Our target was a DUF3703 domain-containing protein from Gammaproteobacteria: MNNELKNAFNTEMILAKTSYKKADYTTAFYHLERVHILGQSYIIPHTYSHWWMCKIGFKTHNTKEIIGQFVRMAASIVFSRIWVPLGNTGGTNVSPFKPMPIPDDLKRFLN

And our starting point was this 65-residue minibinder: SRITVALSLLLIAMAGAIDNDDDTDDEFAEVLEGAVAYLSGEGTDEEARRALEIAQEMLRRSLAQ

Backbone model:
């Protein structure tokens, strides 16, 4: 992961953690979607984004999100070299195989 | 198997970190790095054992709360 991408990833992660501490889980999840987009090509950042989404699932009592993110974390570790669709946000509301439009402000980091 | 070891490291670290906000975040990342390295064959048995010790300590602290 180059320095520019790493900084963008960490910035979004800080924003997610800040919102999480305030119990603003909607805002935290939004930033974790961006973290997932930025990190999904790398095993550790990819798995890490799913872990934080799982944590939000626990706080919001969303059994579907908890189970779905656990499965995605295991898949990220075991099948990390499998195709990862560009722009995917990582929530259980989207297919893990679906490419999605990259937000304009993230495009420069993914090329 | 390496898959079993890696998934076990993940599960133990998750159990130890789930009730904490972000005070175990660096430890979780370290365990995750060790699990991935071991699964890929780039990690040594010693590094996997160290990751296990970290995960077990995280869990022990969580259960003491």
């Amino acid at each position: 992961m180059n320095n520019e991408l790493k900084n963008a990833f960490n910035t979004e992660m800080i924003l997610a953690k800040t919102s999480y501490k305030k119990a603003d889980y909607t805002t935290a999840f939004y930033h974790l979607e961006r973290v997932h987009i930025l990190g999904q090509s790398y095993i550790i950042p990819h798995t890490y984004s799913h872990w934080w989404m799982c944590k939000i699932g626990f706080k919001t009592h969303n059994t579907k999100e908890i189970i779905g993110q656990f499965v995605r974390m295991a898949a990220s570790i075991v099948f990390s070299r499998i195709w990862v669709p560009l722009g995917n946000t990582g929530g259980t509301n989207v297919s893990p195989f679906k490419p999605m439009p990259i937000p304009d402000d993230l495009k420069r980091f993914l090329n | 198997s390496r898959i079993t070891v890696a998934l076990s490291l993940l599960l133990i670290a998750m159990a130890g970190a789930i009730d904490n906000d972000d005070d175990t975040d660096d430890e979780f990342a370290e365990v995750l790095e060790g699990a991935v390295a071991y699964l890929s064959g780039e990690g040594t048995d010693e590094e996997a054992r160290r990751a296990l010790e970290i995960a077990q300590e995280m869990l022990r602290r969580s259960l003491a709360q």

The site was largely helical. The binder's first helix lay against target Trp51, Phe58, Phe70 and Met73, while its second covered target Ile43, Ile44, Tyr48 and Ile77. Around the connecting loop, the binder made polar contacts with target Lys17, Lys21 and Lys55. Every structure and outcome here was computed, with no confirmation by experiment. All mutations were in the binder, each made on the best design so far, which I'll call the baseline.

## Phe28Trp

For the Phe28Trp mutant, the predicted strength of binding shrank. Phe28, in the binder's second helix, had rested against target Trp51. The larger ring may have fitted poorly, but the mutant had no reliable pose to inspect.

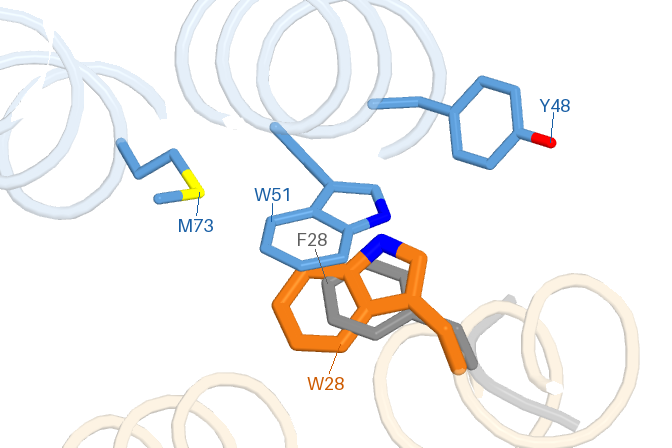
Phe28Trp with target Tyr48, Trp51 and Met73, showing the old side chain in gray, the new in orange and target residues in blue. Only one of the repeated predictions is pictured each time, with dashes for its possible hydrogen bonds; the description keeps to bonds found in a majority of the models.

## Phe28Met

In silico, the Phe28Met mutant's affinity declined relative to the baseline, and its placement was uncertain. Methionine is hydrophobic but flexible, so greasiness alone was apparently not enough beside target Trp51.

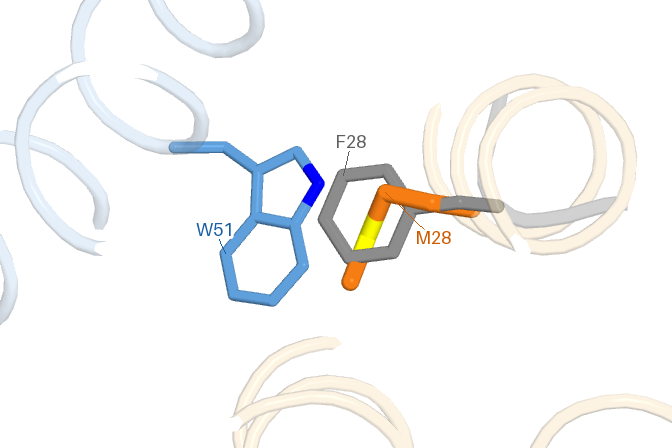
Phe28Met beside target Trp51.

## Glu33Trp

Bottom line on Glu33Trp: poorer predicted binding. Glu33, farther along the binder's second helix, had leaned on target Ile44. You might expect tryptophan to suit that nonpolar neighbor, and without a trustworthy pose I couldn't say why it fell short.

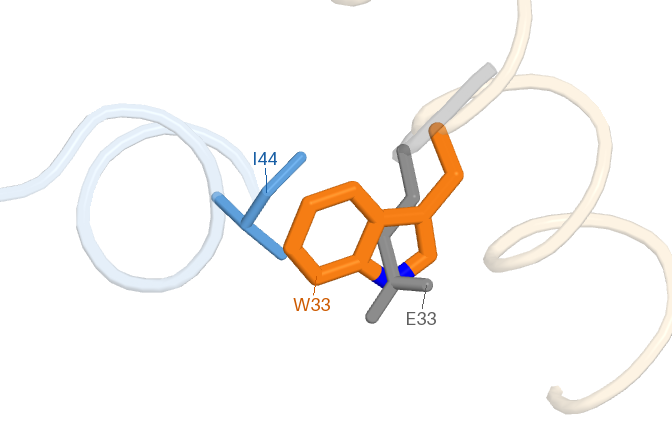
Glu33Trp beside target Ile44.

## Met14Ala

For the Met14Ala mutant, the modelled strength of binding persisted. In the first helix, alanine kept methionine's contacts with target Phe70 and Met73 but lost Trp51. Meanwhile, binder Leu10, Ile18 and Asp19 picked up target Thr47, Cys54 and Phe58, respectively, perhaps compensating. The baseline kept methionine.

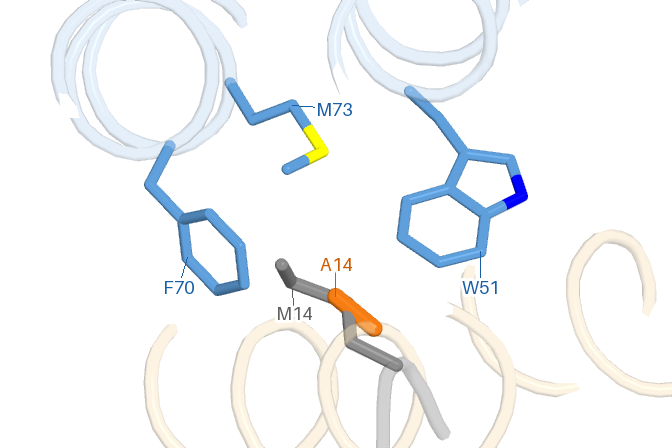
Met14Ala among target Trp51, Phe70 and Met73.

## Asp21Phe and Asp25Glu

In silico, affinity with Asp21Phe and Asp25Glu was on par with the baseline. In the loop, phenylalanine traded target Tyr20 and a backbone hydrogen bond to Lys55 for packing against Trp51, Cys54, Lys55 and Phe58. Binder Glu25 stayed against target Tyr48 and Trp52, but its salt bridge went to Lys55 instead of Lys17.

The binder shifted, and its first helix lost contacts with target Trp51 and Phe70, so gains and losses may have cancelled. Neither mutation was kept.

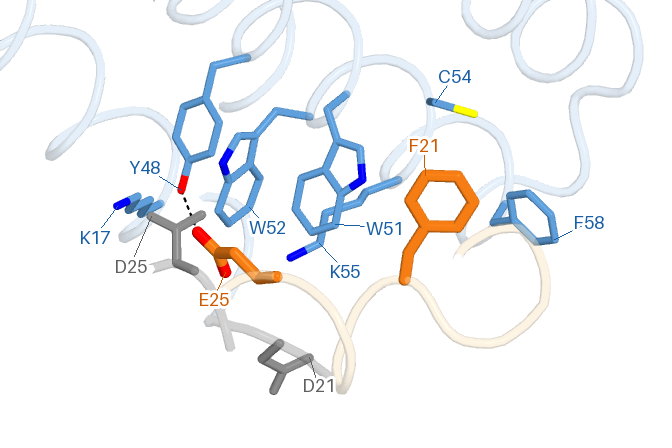
Asp21Phe and Asp25Glu with target Lys17, Tyr48, Trp51, Trp52, Lys55 and Phe58.

## Asp25Gly and Phe28Tyr

Bottom line on Asp25Gly with Phe28Tyr: far poorer predicted binding, and no dependable pose. Binder Asp25 had formed a salt bridge with target Lys17 and hydrogen bonds with Tyr48 and Trp52. Glycine removed that side chain and may have loosened the helix, while tyrosine added a hydroxyl to a packed ring. Either could have hurt.

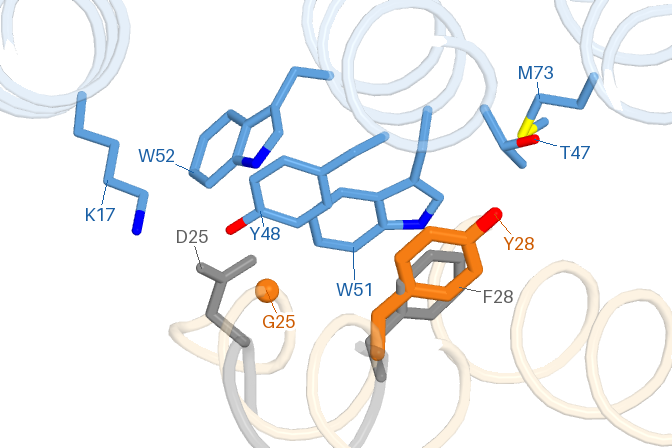
Asp25Gly and Phe28Tyr with target Lys17, Tyr48, Trp51 and Trp52.

## Leu10Phe and Leu32Lys

With Leu10Phe and Leu32Lys, the computed strength of binding shrank. Binder Leu10 had touched target Met73 and Ile77, and binder Leu32 had nestled among target Ile44, Thr47 and Ile77. A charge in that mostly nonpolar patch was plausibly costly, but the pose was uncertain and neither mutation was tested alone.

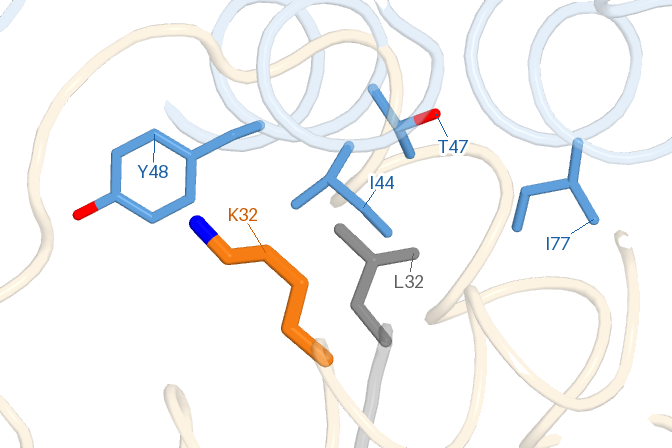
Leu32Lys laid onto the baseline's pose, with target Ile44, Thr47, Tyr48 and Ile77.

## Phe28Glu

In silico, the Phe28Glu mutant's affinity fell below the baseline's, with no clear placement. Taken with the tryptophan and methionine mutants, this suggested that target Trp51 preferred a nonpolar ring of phenylalanine's size.

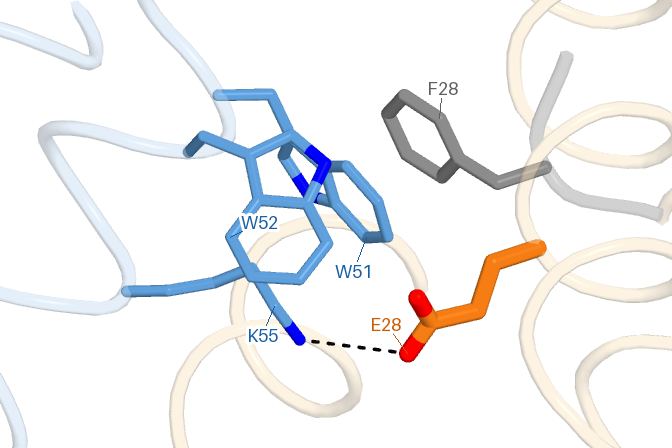
Phe28Glu with target Trp51, Trp52 and Lys55.

## Asn20Gly and Glu33Gln

Bottom line on Asn20Gly with Glu33Gln: improved predicted binding. Binder position 20, in the loop, lost its backbone hydrogen bond to target Lys55, and the glutamine only grazed target Ile44. However, binder Asp19 gained a salt bridge to target Lys59. Glycine may have let the loop settle differently, though the credit couldn't be divided. Both mutations entered the baseline.

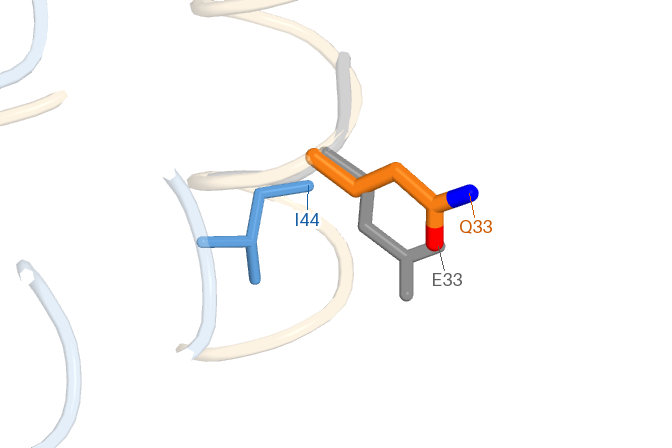
Glu33Gln beside target Ile44.

## Ala17Ile and Gln33Leu

With Ala17Ile and Gln33Leu, the predicted strength of binding shrank sharply. Binder Ala17 had touched target Trp51; isoleucine also reached Cys54, Lys55, Phe58 and Phe70. The new leucine lay against target Ile44 and Tyr48.

But the binder moved. Despite new polar contacts, its Leu7 lost target Ala74, and its Leu10 lost target Met73 and Ile77. Local gains seemed to come at the expense of packing along the first helix.

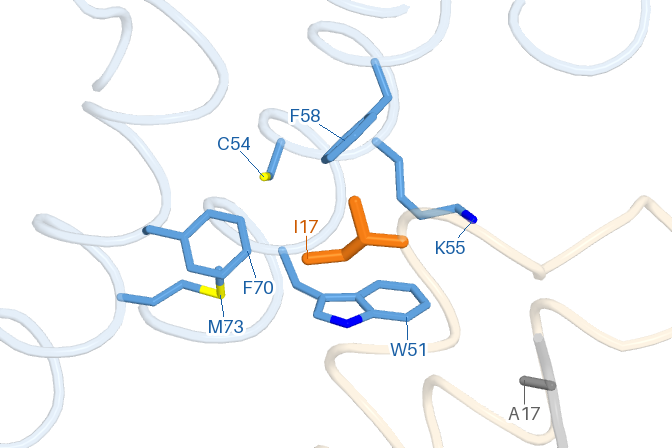
Ala17Ile with target Trp51, Cys54, Lys55, Phe58 and Phe70, the old binder laid onto the new pose.

## Met14Phe

In silico, the Met14Phe mutant's affinity declined steeply relative to the baseline. No credible pose emerged. Since alanine had been tolerated, I suspected that a rigid ring overfilled methionine's space among target Trp51, Phe70 and Met73.

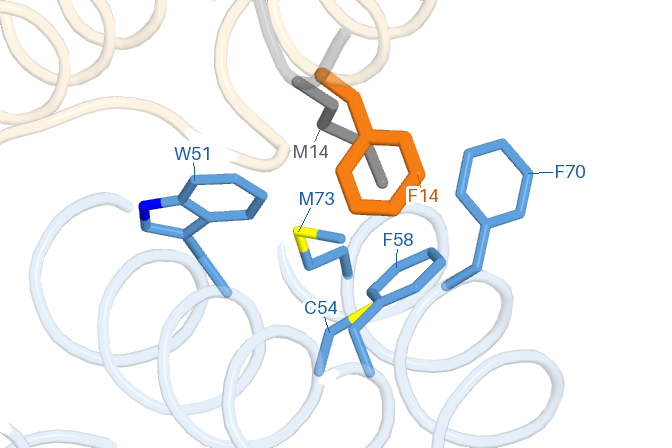
Met14Phe among target Trp51, Cys54, Phe58, Phe70 and Met73.

## Ile3Ala and Ile18Phe

Bottom line on Ile3Ala with Ile18Phe: poorer predicted binding. Early in the first helix, alanine gave up a glancing contact with target Val78. At the far end, phenylalanine kept target Lys55 and Phe58 but exchanged Trp51 for Lys59. Either loss might have mattered.

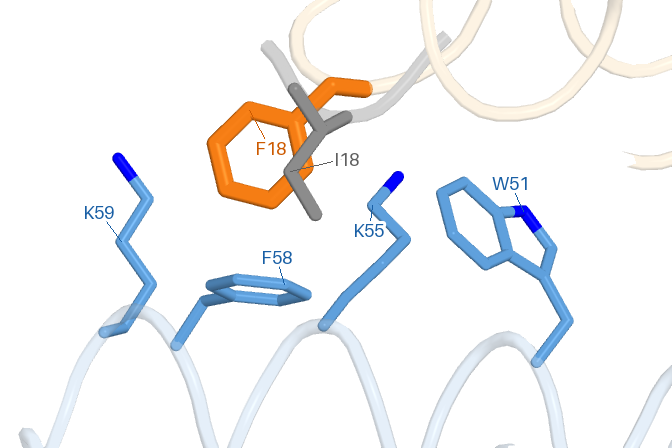
Ile18Phe with target Trp51, Lys55, Phe58 and Lys59.

## Leu39Trp

For the Leu39Trp mutant, the modelled strength of binding shrank. Late in the second helix, tryptophan met target Ile77 and Val78 just as leucine had, and binder Leu32 gained target Tyr48. Those contacts didn't explain the decline, though excess bulk was a possibility.

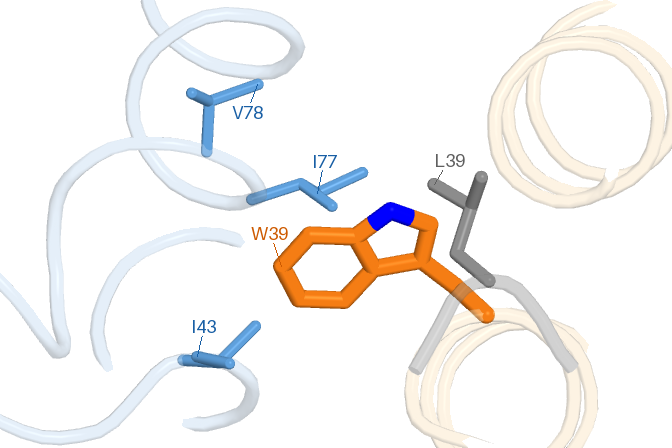
Leu39Trp with target Ile43, Ile77 and Val78.

## Leu10Trp and Ala17Ile

In silico, affinity with Leu10Trp and Ala17Ile dropped far below the baseline's, and the binder couldn't be placed reliably. Both enlarged first-helix side chains, one facing target Met73 and Ile77, the other target Trp51. Crowding seemed plausible, and Ala17Ile had now featured in two large losses, though never alone.

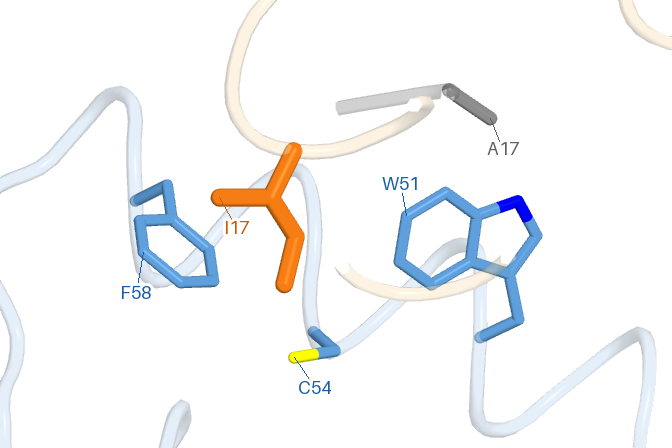
Ala17Ile laid onto the baseline's pose, with target Trp51, Cys54 and Phe58.

## Met14Val and Asp19Ser

Bottom line on Met14Val with Asp19Ser: much poorer predicted binding, with the pose unresolved. Serine removed the charge that had paired with target Lys59. Valine, branched close to the backbone, may have suited the helix facing target Phe70 and Met73 less well than methionine or alanine. The effects couldn't be separated.

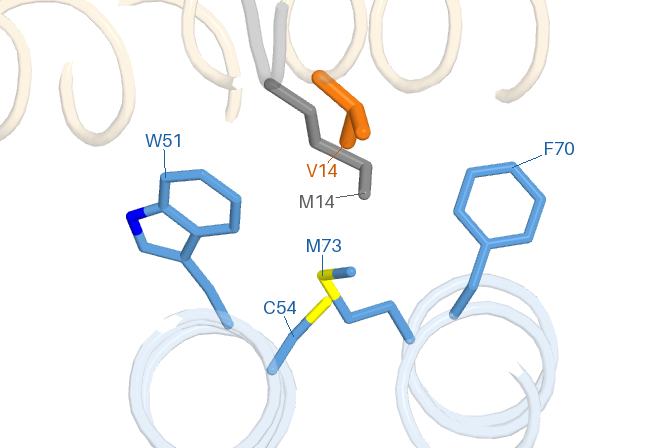
Met14Val among target Trp51, Cys54, Phe70 and Met73.

## Ala29Ile

For the Ala29Ile mutant, the predicted strength of binding grew. In the second helix, alanine had made no lasting contact, whereas isoleucine reached target Tyr48. Nonpolar packing against that ring apparently outweighed a lost salt bridge between binder Asp22 and target Lys21. This became the baseline.

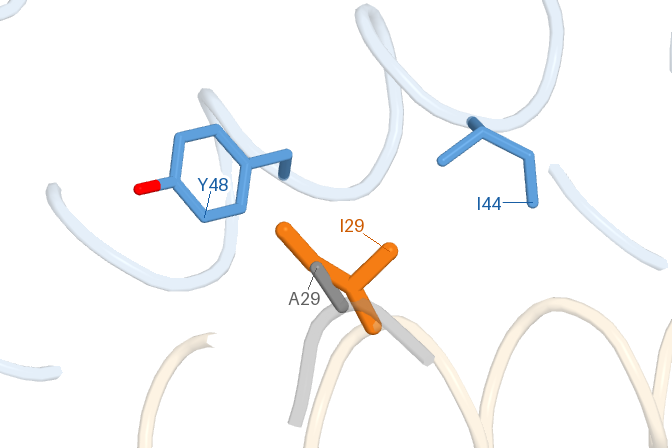
Ala29Ile with target Ile44 and Tyr48.

## Ile29Met

In silico, the Ile29Met mutant's affinity was on par with the baseline. Methionine kept target Tyr48 and added Ile44, and binder Asp22 regained its salt bridge. Perhaps covering the tyrosine was what counted, and either side chain could do it. Isoleucine stayed.

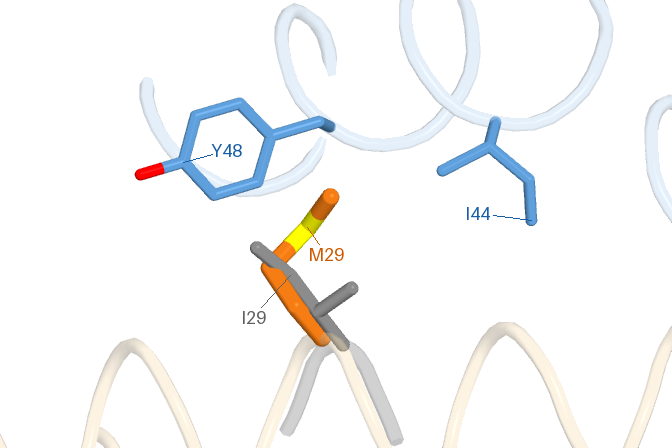
Ile29Met with target Ile44 and Tyr48.

## Leu39Ala

Bottom line on Leu39Ala: improved predicted binding. In this baseline, leucine had rested on target Val78; alanine met Ile77 instead. Binder Ile3 now packed against target Val78, and binder Leu32 against target Ile77. A smaller side chain may have let both helices seat better, consistent with tryptophan's decline. The mutation was kept.

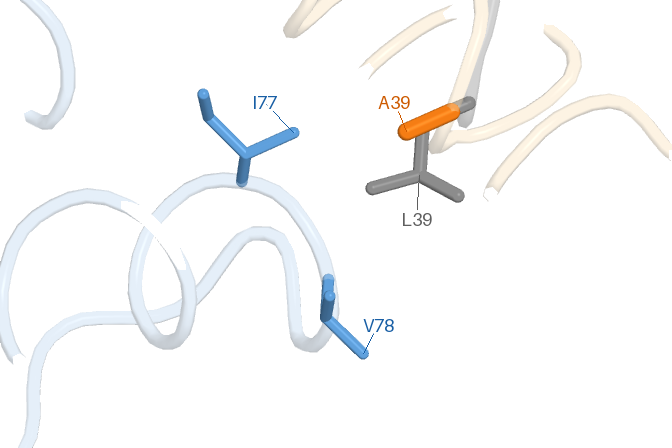
Leu39Ala with target Ile77 and Val78.

## What the predictions favored

The best design carried Asn20Gly, Ala29Ile, Glu33Gln and Leu39Ala, and was predicted to bind far better than the start: SRITVALSLLLIAMAGAIDGDDDTDDEFIEVLQGAVAYASGEGTDEEARRALEIAQEMLRRSLAQ

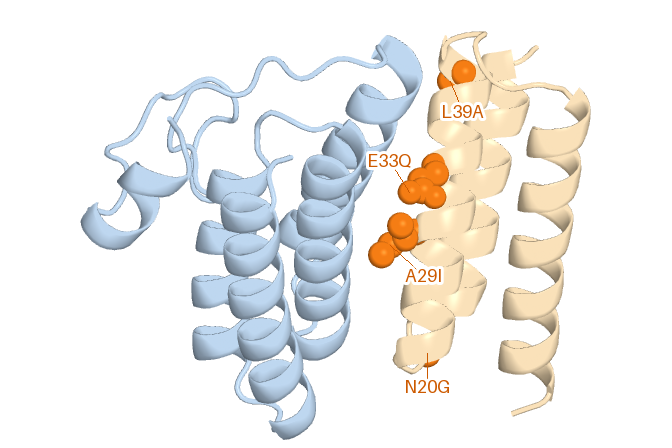
The whole final complex, with the target pale blue, the binder pale orange and side chains that differ from the start as orange spheres.

So what did this target want? The predictions favored a hydrophobic face built from binder Ile3, Leu7, Leu10, Leu11, Met14, Ile18, Leu32 and Val36, alongside Asp25 and its polar bonds to target Lys17, Tyr48 and Trp52. The clearest preferences were phenylalanine at binder position 28 against target Trp51, isoleucine or methionine at 29 against target Tyr48, and a small alanine at 39 against target Ile77. Binder Gly20 and Gln33 were favored as a pair, and position 14 tolerated alanine.

The predictions argued against bulky rings at binder positions 14, 33 and 39. More tentatively, since these mutations came in pairs, they disfavored enlarging 10, 17 or 18, putting lysine at 32, or stripping the acid from 19 or 25. Extra contacts appeared to help only when the rest of the binder stayed well seated.